# Substitutions in a nanobody against TusB/DsrH

The target is the sulfur relay protein TusB/DsrH from Acinetobacter.

Target sequence: MNKKTLIIIQAPYSNLAKVWSELYQFALVDDPIVIMGEALLTVPDEIFNNYRNIYCLDSDVNLLNQTNHTQINILQYSDFADLILEFNHCITLK

Starting nanobody, numbered sequentially along the chain: EVQLVESGGGLVQPGGSLRLSCAASGFTFKLYSMGWFRQAPGQEREFVALIDSRSGDTDYSDSARGRFTISRDNAKNTVYLQMNSLKPEDTGVYFCAAIFGTATRDEDEYDYWGQGTQVTVSS

Structure prediction before any mutation:
Amino acid sequence: MNKKTLIIIQAPYSNLAKVWSELYQFALVDDPIVIMGEALLTVPDEIFNNYRNIYCLDSDVNLLNQTNHTQINILQYSDFADLILEFNHCITLK
Amino acid sequence: EVQLVESGGGLVQPGGSLRLSCAASGFTFKLYSMGWFRQAPGQEREFVALIDSRSGDTDYSDSARGRFTISRDNAKNTVYLQMNSLKPEDTGVYFCAAIFGTATRDEDEYDYWGQGTQVTVSS
């Protein structure tokens, strides 16, 4: 099993500052981070500078701007479901 | 259960070619970067080649560059290493390895390892 943590960001805009702060405390450089919904609109540059495996779901692609599109990897929903089953340690921040 | 199964190794004369295959199962192959590493008797395992899952970019050790080609087929869950112009110093056990996301030369970062296939280059 993969030793990495699958991290899911589901927070509304009003809670994102807290969520990013929590993530910075425990996430490893190579942990996969799946950012959902309106969080995609305001991803801090620090996230892209510090973490290598950043994803969004295909259903959220229309929320990406030109810059985010090159820095965020797109997951098909079926791949995301498979990842949840693969990972021993999965954390949702919301 | 995760499995990486290497095949295609063997005995070959200097200057010859071999194509190694690594069949993967038990994980979401297309999201994993793949690497080839090798180990000669009495030596540390060393990086040979990698292919990144997202960009498809490849990287090679100095000894492999220009002679070896890594490739992958996501439909078959398989990674390949085409080895041309083989030399006696290429002799060793070749290991396939998988890492989630971004590829790296650092063997300690890889999540899954195959058992290896023997390549012997001698006259």
């Amino acid at each position: 099993m993969n030793k990495k943590t699958l991290i899911i960001i589901q927070a509304p805009y009003s809670n994102l500052a807290k969520v990013w702060s929590e993530l910075y405390q425990f996430a490893l450089v190579d942990d996969p981070i799946v950012i959902m919904g309106e969080a995609l609109l305001t991803v801090p540059d620090e996230i892209f500078n510090n973490y290598r495996n950043i994803y969004c779901l295909d259903s959220d692609v229309n929320l990406l701007n030109q810059t985010n599109h090159t820095q965020i990897n797109i997951l098909q929903y079926s791949d995301f479901a498979d990842l949840i089953l693969e990972f021993n340690h999965c954390i949702t921040l919301k | 259960e995760v499995q990486l199964v290497e095949s295609g190794g063997g005995l070959v004369q200097p200057g010859g070619s071999l194509r190694l295959s690594c069949a993967a199962s038990g994980f979401t192959f297309k999201l994993y970067s793949m690497g080839w590493f090798r180990q000669a008797p009495g030596q540390e395992r060393e990086f040979v080649a990698l292919i990144d899952s997202r960009s498809g970019d490849t990287d090679y050790s100095d000894s492999a560059r220009g002679r070896f080609t890594i490739s992958r087929d996501n439909a078959k869950n398989t990674v390949y290493l085409q080895m041309n112009s083989l030399k006696p110093e290429d002799t060793g056990v070749y290991f396939c390895a998988a890492i989630f996301g971004t590829a790296t030369r650092d063997e300690d970062e890889y999540d899954y390892w195959g058992q290896g296939t023997q390549v012997t280059v001698s006259s």

All structures and binding effects here are computed rather than measured.

## 1. Y32A

The nanobody's Tyr32, in CDR1, hydrogen-bonds to target Asn2. What happens when it is cut back to alanine? Computed binding goes down sharply, and the nanobody can no longer be placed reliably on the target. The ring, its hydroxyl or both probably help to anchor it.

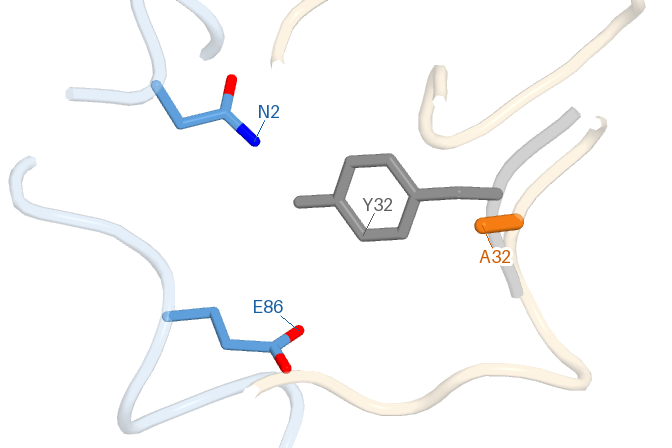
Y32A beside target Asn2 and Glu86, with the old side chain gray, the new one orange and target residues blue. The close-ups each come from a single predicted structure, whose polar contacts are dashed; the text goes by what most predictions agree on, which may be fewer bonds.

## 2. Y32N

Can asparagine take over the hydrogen bond from Tyr32 to target Asn2? The substitution is predicted to be deleterious. The binding geometry is again uncertain, which suggests that a short polar group cannot replace tyrosine's reach and bulk.

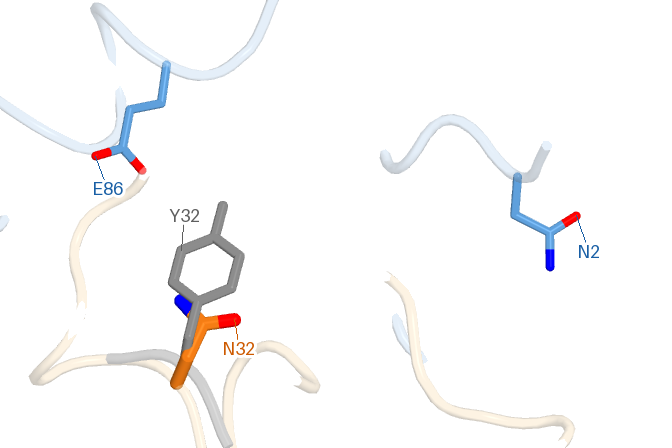
Y32N with target Asn2 and Glu86.

## 3. G101T

Gly101, in CDR3, only grazes target Asn53 and Tyr55. What does a threonine do here? The effect is predicted to be neutral, and the parent sequence, the best design so far, keeps glycine. Threonine hydrogen-bonds to both target residues, but the nanobody's Phe100 stops resting against Asn53, so gain and loss may cancel.

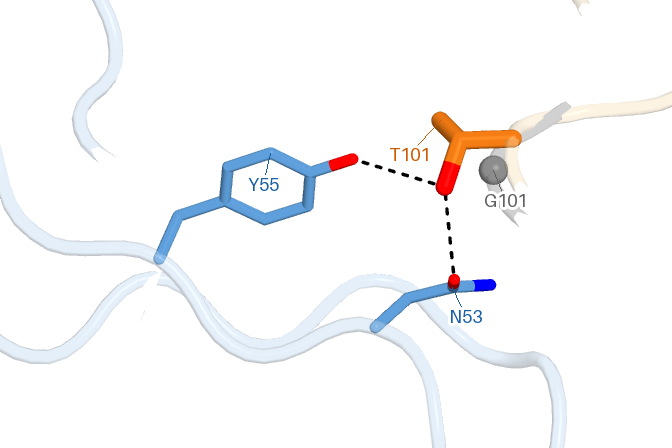
G101T next to target Asn53 and Tyr55.

## 4. D111F

In CDR3, Asp111 forms a salt bridge with target Lys4. How does phenylalanine compare? The modelled interaction gets weaker, and no dependable bound arrangement emerges. The likely cost is the charge pair, which an uncharged ring cannot supply.

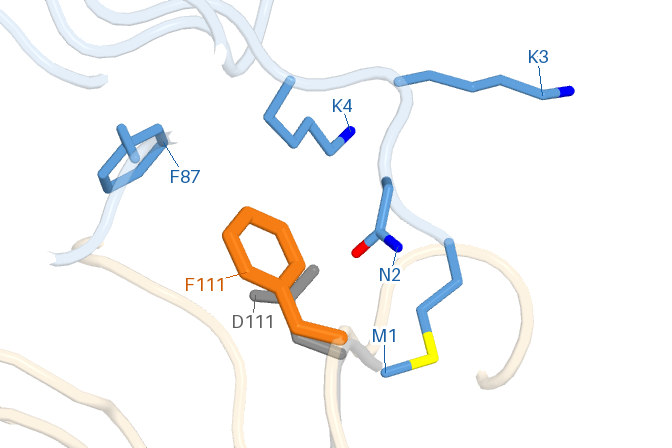
D111F among target Met1, Asn2, Lys3, Lys4 and Phe87.

## 5. R54N

Arg54, in CDR2, hydrogen-bonds to the backbone of target Arg52 and lies against target Asn73. What follows from a change to the shorter, neutral asparagine? The modelled interface improves, and R54N enters the parent sequence.

Asn54 still touches Asn73, but the backbone bond is gone, as is the packing of the nanobody's Tyr112 against target Met1. These contacts do not explain the gain. Removing a positive charge near Arg52 is one possible reason.

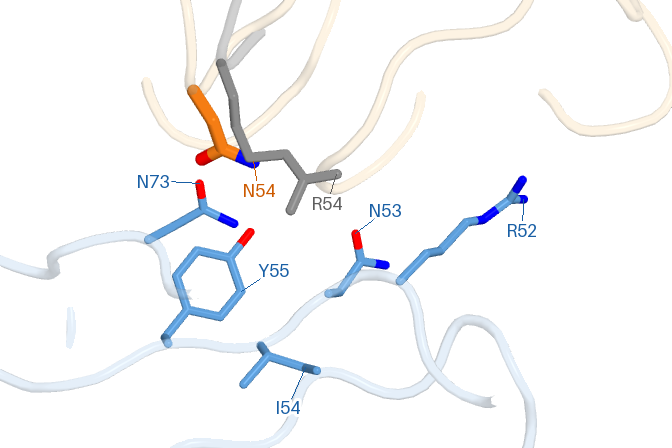
R54N with target Arg52, Asn53, Tyr55 and Asn73.

## 6. K30D

Lys30, in CDR1, rests against target Asp79 and forms a salt bridge with it. What if aspartate reverses the charge? This variant is inferior by the score. Two carboxylates now sit close together, so repulsion probably replaces attraction.

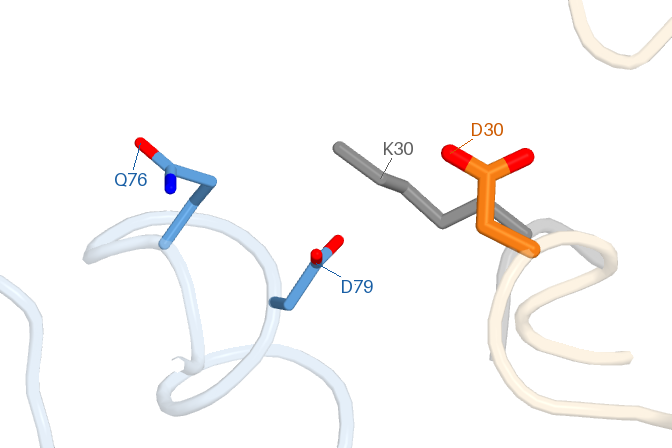
K30D near target Gln76 and Asp79.

## 7. Y112F

Tyr112, in CDR3, now only brushes target Met1 and Asn2. Does removing its hydroxyl matter? Computed binding goes up, and Y112F is carried forward with R54N. Phe112 makes no persistent contact with the target at this step, so the contacts leave the improvement unexplained.

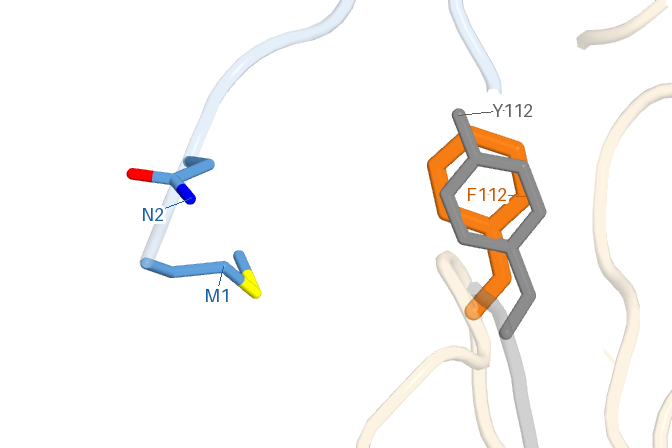
Y112F beside target Met1 and Asn2.

## 8. T28V

Thr28, in CDR1, hydrogen-bonds to target Glu86 through both backbone and side chain. How does valine, similar in shape but nonpolar, fare? Computed binding is about the same, and threonine stays. Valine retains the backbone bond and settles against target Asp82 and Leu83, which may compensate for the missing hydroxyl.

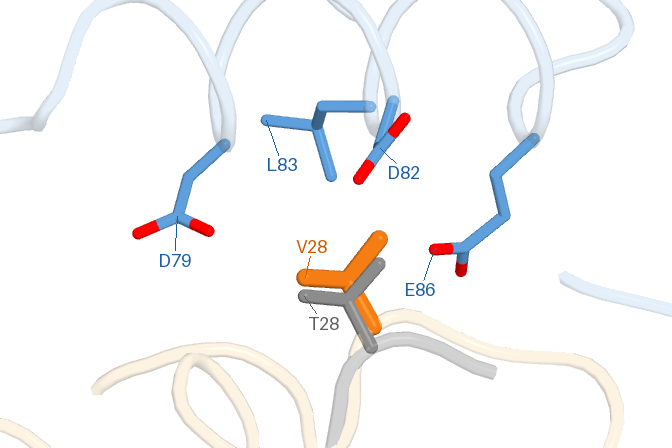
T28V with target Asp79, Asp82, Leu83 and Glu86.

## 9. N54F

The nanobody's Asn54 leans on target Asn73. What comes of putting a phenylalanine ring there? The modelled interface deteriorates.

Phe54 reaches target Tyr55 and Leu75 as well as Asn73, and the nanobody's Phe100 regains its packing with target Asn53. Meanwhile Leu31, in CDR1, trades Leu75 for target Asp82 and Glu86. Moving a leucine from a hydrophobic partner toward acidic ones may cost more than the added contacts return.

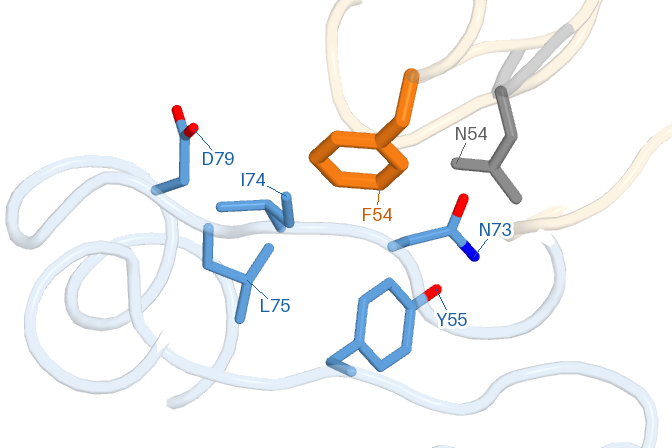
N54F among target Tyr55, Asn73, Leu75 and Asp79.

## 10. G101T

The nanobody's Gly101 still makes only glancing contact with target Asn53 and Tyr55. How does threonine behave now that the parent sequence carries R54N+Y112F? This time it is predicted to be strongly deleterious.

Thr101 presses against target Lys4 and Asn53 without the hydrogen bonds of step 3. On either side of it, Phe100 loses target Tyr55 and Thr102 loses its bond to the backbone of target Arg52. The loop seems to sit differently, a reminder that a substitution's effect can depend on the rest of the sequence.

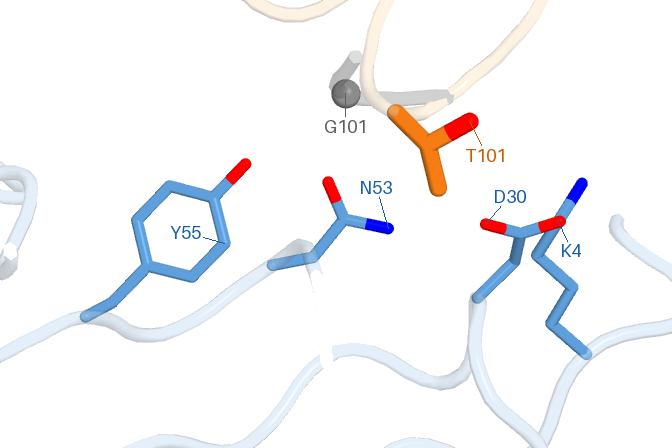
G101T with target Lys4, Asp30, Asn53 and Tyr55.

## 11. F100D

Phe100, in CDR3, nestles among target Pro32, Tyr55, Leu83 and Phe87. What does aspartate do in its place? The modelled interaction gets much weaker, with no trustworthy placement of the nanobody. A charge is costly to strip of water, and this largely hydrophobic patch probably offers little in exchange.

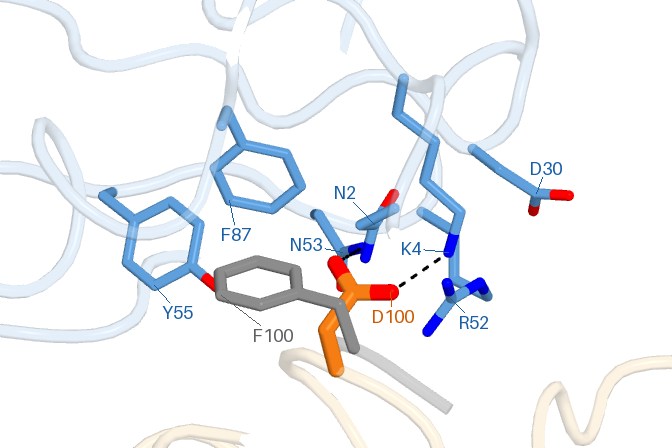
F100D near target Lys4, Asn53, Tyr55 and Phe87.

## 12. F100Y

And what of tyrosine, which keeps the ring that Phe100 sets against target Pro32, Tyr55, Leu83 and Phe87? It is far inferior by the score, and its bound geometry is unresolved. Only a hydroxyl has been added, so the site may lack either the room or a hydrogen-bond partner for it.

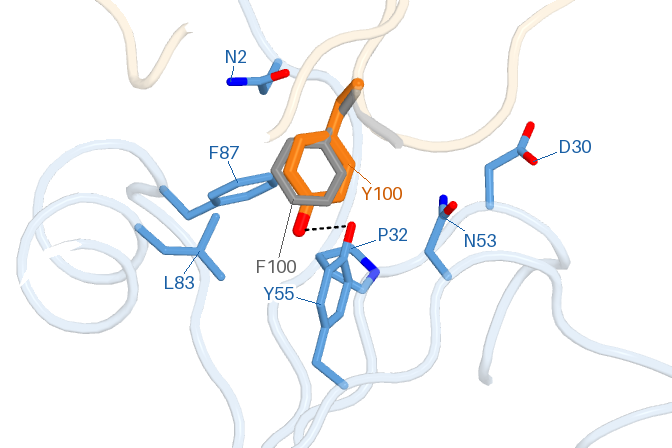
F100Y with target Pro32, Tyr55, Leu83 and Phe87.

## 13. F100S

Would a small serine suit the patch of target Pro32, Tyr55, Leu83 and Phe87 that Phe100 occupies? Computed binding goes down steeply, and the complex takes no well-defined form. Together, the substitutions here suggest that the patch needs both bulk and a nonpolar surface.

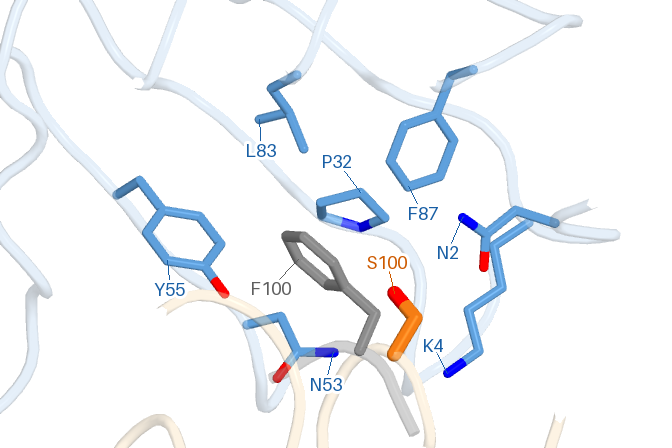
F100S among target Pro32, Tyr55, Leu83 and Phe87.

## 14. K30F

The nanobody's Lys30 offers target Asp79 both packing and an opposite charge. How does phenylalanine serve instead? The modelled interface deteriorates badly.

The ring still touches Asp79, but the salt bridge disappears and the nanobody's Leu31 loses target Leu75. New packing by Thr28 on target Asp82 and by Phe100 on target Asn53 does not make up the difference. A nonpolar ring is probably a poor neighbor for a carboxylate.

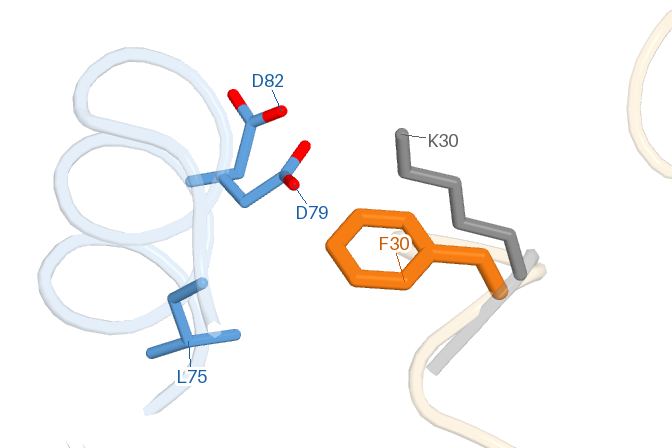
K30F beside target Leu75, Asp79 and Asp82.

## 15. N54I

What happens if Asn54, lying against target Asn73, becomes the branched, hydrophobic isoleucine? The substitution is predicted to be highly deleterious. Ile54 touches the same residue, so the contacts do not account for the drop. Taken with N54F, it suggests that this position prefers a polar side chain.

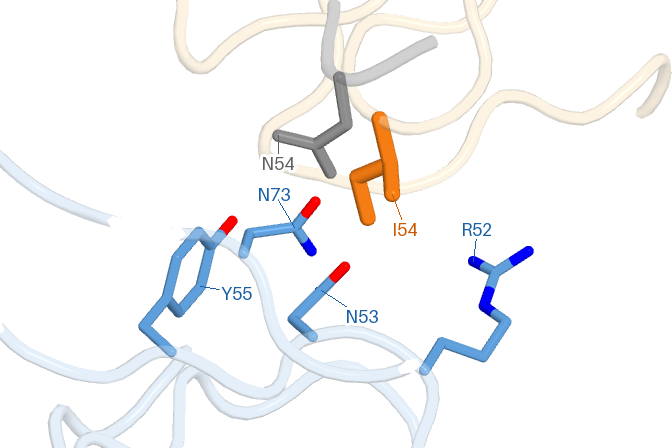
N54I with target Arg52, Asn53, Tyr55 and Asn73.

## 16. K30H

How does histidine compare with Lys30, which packs against target Asp79 and pairs with its charge? The variant is superior by the score, and K30H joins the parent sequence.

His30 hydrogen-bonds to Asp79. In CDR3, Glu109 gains a backbone hydrogen bond to target Lys4, and Asp111 comes to rest against target Asn2. Since aspartate and phenylalanine both did worse than lysine, position 30 appears to need a hydrogen-bond donor, though not necessarily a full positive charge. The CDR3 contacts may also contribute.

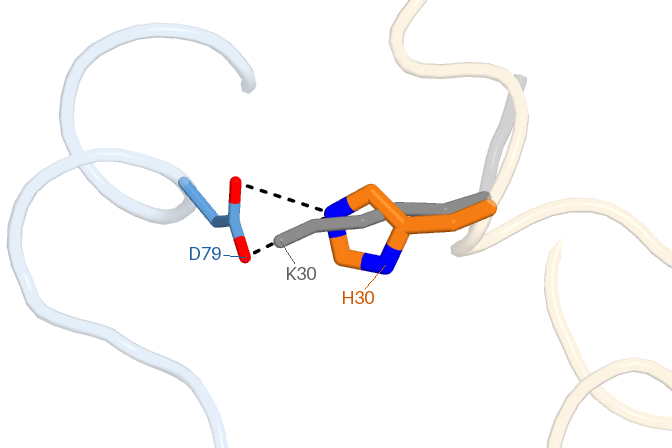
K30H next to target Asp79.

## 17. Y32H

Can histidine, both aromatic and polar, stand in for Tyr32 and its hydrogen bond to target Asn2? The modelled interaction gets far weaker. His32 loses that bond and only skims target Glu86. The nanobody's Phe112, which by now touches Asn2, loses that contact, and Phe100 loses a backbone hydrogen bond to target Asn53. The shorter side chain probably cannot span the gap, unsettling CDR3 as well.

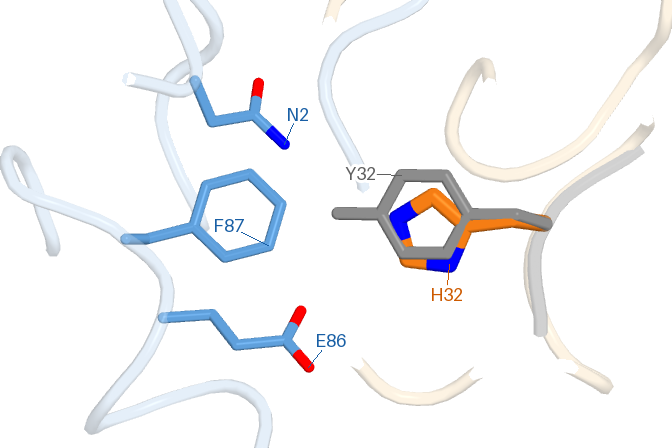
Y32H with target Asn2, Glu86 and Phe87.

## 18. G101S

What does serine, smaller than threonine, bring where Gly101 scarcely meets target Asn53 and Tyr55? Computed binding goes down. Ser101 touches and hydrogen-bonds to both, but backbone bonds from the nanobody's Phe100 to target Asn53 and from its Glu109 to target Lys4 are lost. As with threonine, new contacts displace existing ones, perhaps because glycine allows a loop shape that side chains disturb.

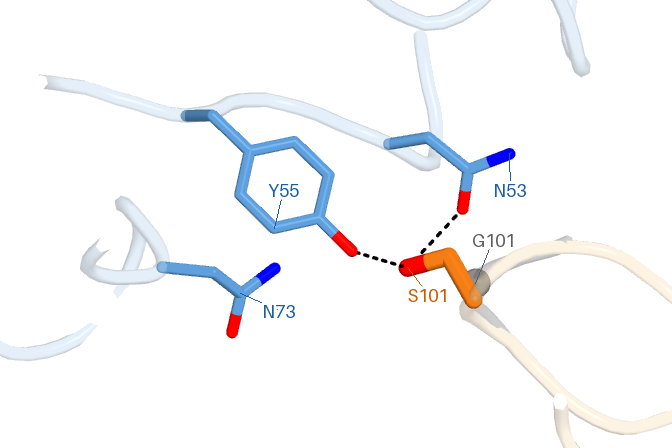
G101S near target Asn53, Tyr55 and Asn73.

## The resulting design and what the target wants

The best design is R54N+Y112F+K30H. It is far superior to the start by the score, and its interface is predicted with confidence.

Final sequence: EVQLVESGGGLVQPGGSLRLSCAASGFTFHLYSMGWFRQAPGQEREFVALIDSNSGDTDYSDSARGRFTISRDNAKNTVYLQMNSLKPEDTGVYFCAAIFGTATRDEDEYDFWGQGTQVTVSS

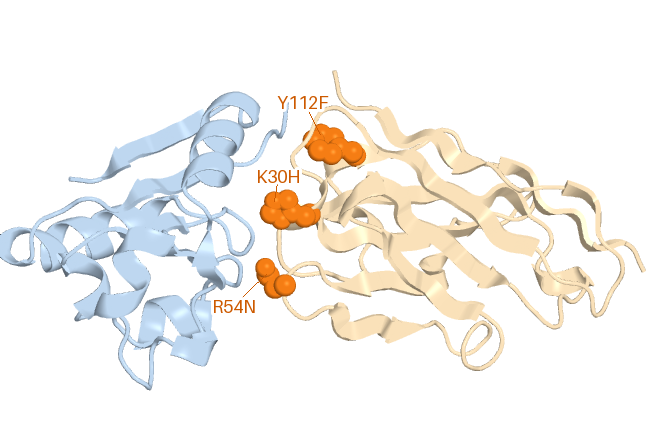
The final complex, with the target pale blue, the nanobody pale orange and the side chains that differ from the start as orange spheres.

The predictions favor an interface built around the nanobody's Phe100, whose nonpolar ring fits among target Pro32, Tyr55, Leu83 and Phe87. They also favor Tyr32 reaching target Asn2 and an acidic Asp111 paired with target Lys4. Position 30 does best with a hydrogen-bond donor for target Asp79, histidine ahead of lysine, and position 54 with a compact, neutral, polar residue beside target Asn73. Phenylalanine is preferred to tyrosine at 112, where it touches target Met1 and Asn2 in the final model, though the reason is uncertain.

In support, the nanobody's Leu31 lies against target Leu75, Asp79 and Leu83, and its Thr102 hydrogen-bonds to target Arg52 and Asn53, but neither position was varied. Position 28 accepts threonine or valine, both of which keep the backbone bond to target Glu86.

The predictions disfavor polar groups at nanobody position 100, shorter residues at 32, an acid or a nonpolar ring at 30, and bulky hydrophobic residues at 54 and 111. Glycine is the safest choice at 101, where even new hydrogen bonds come at the expense of neighboring contacts.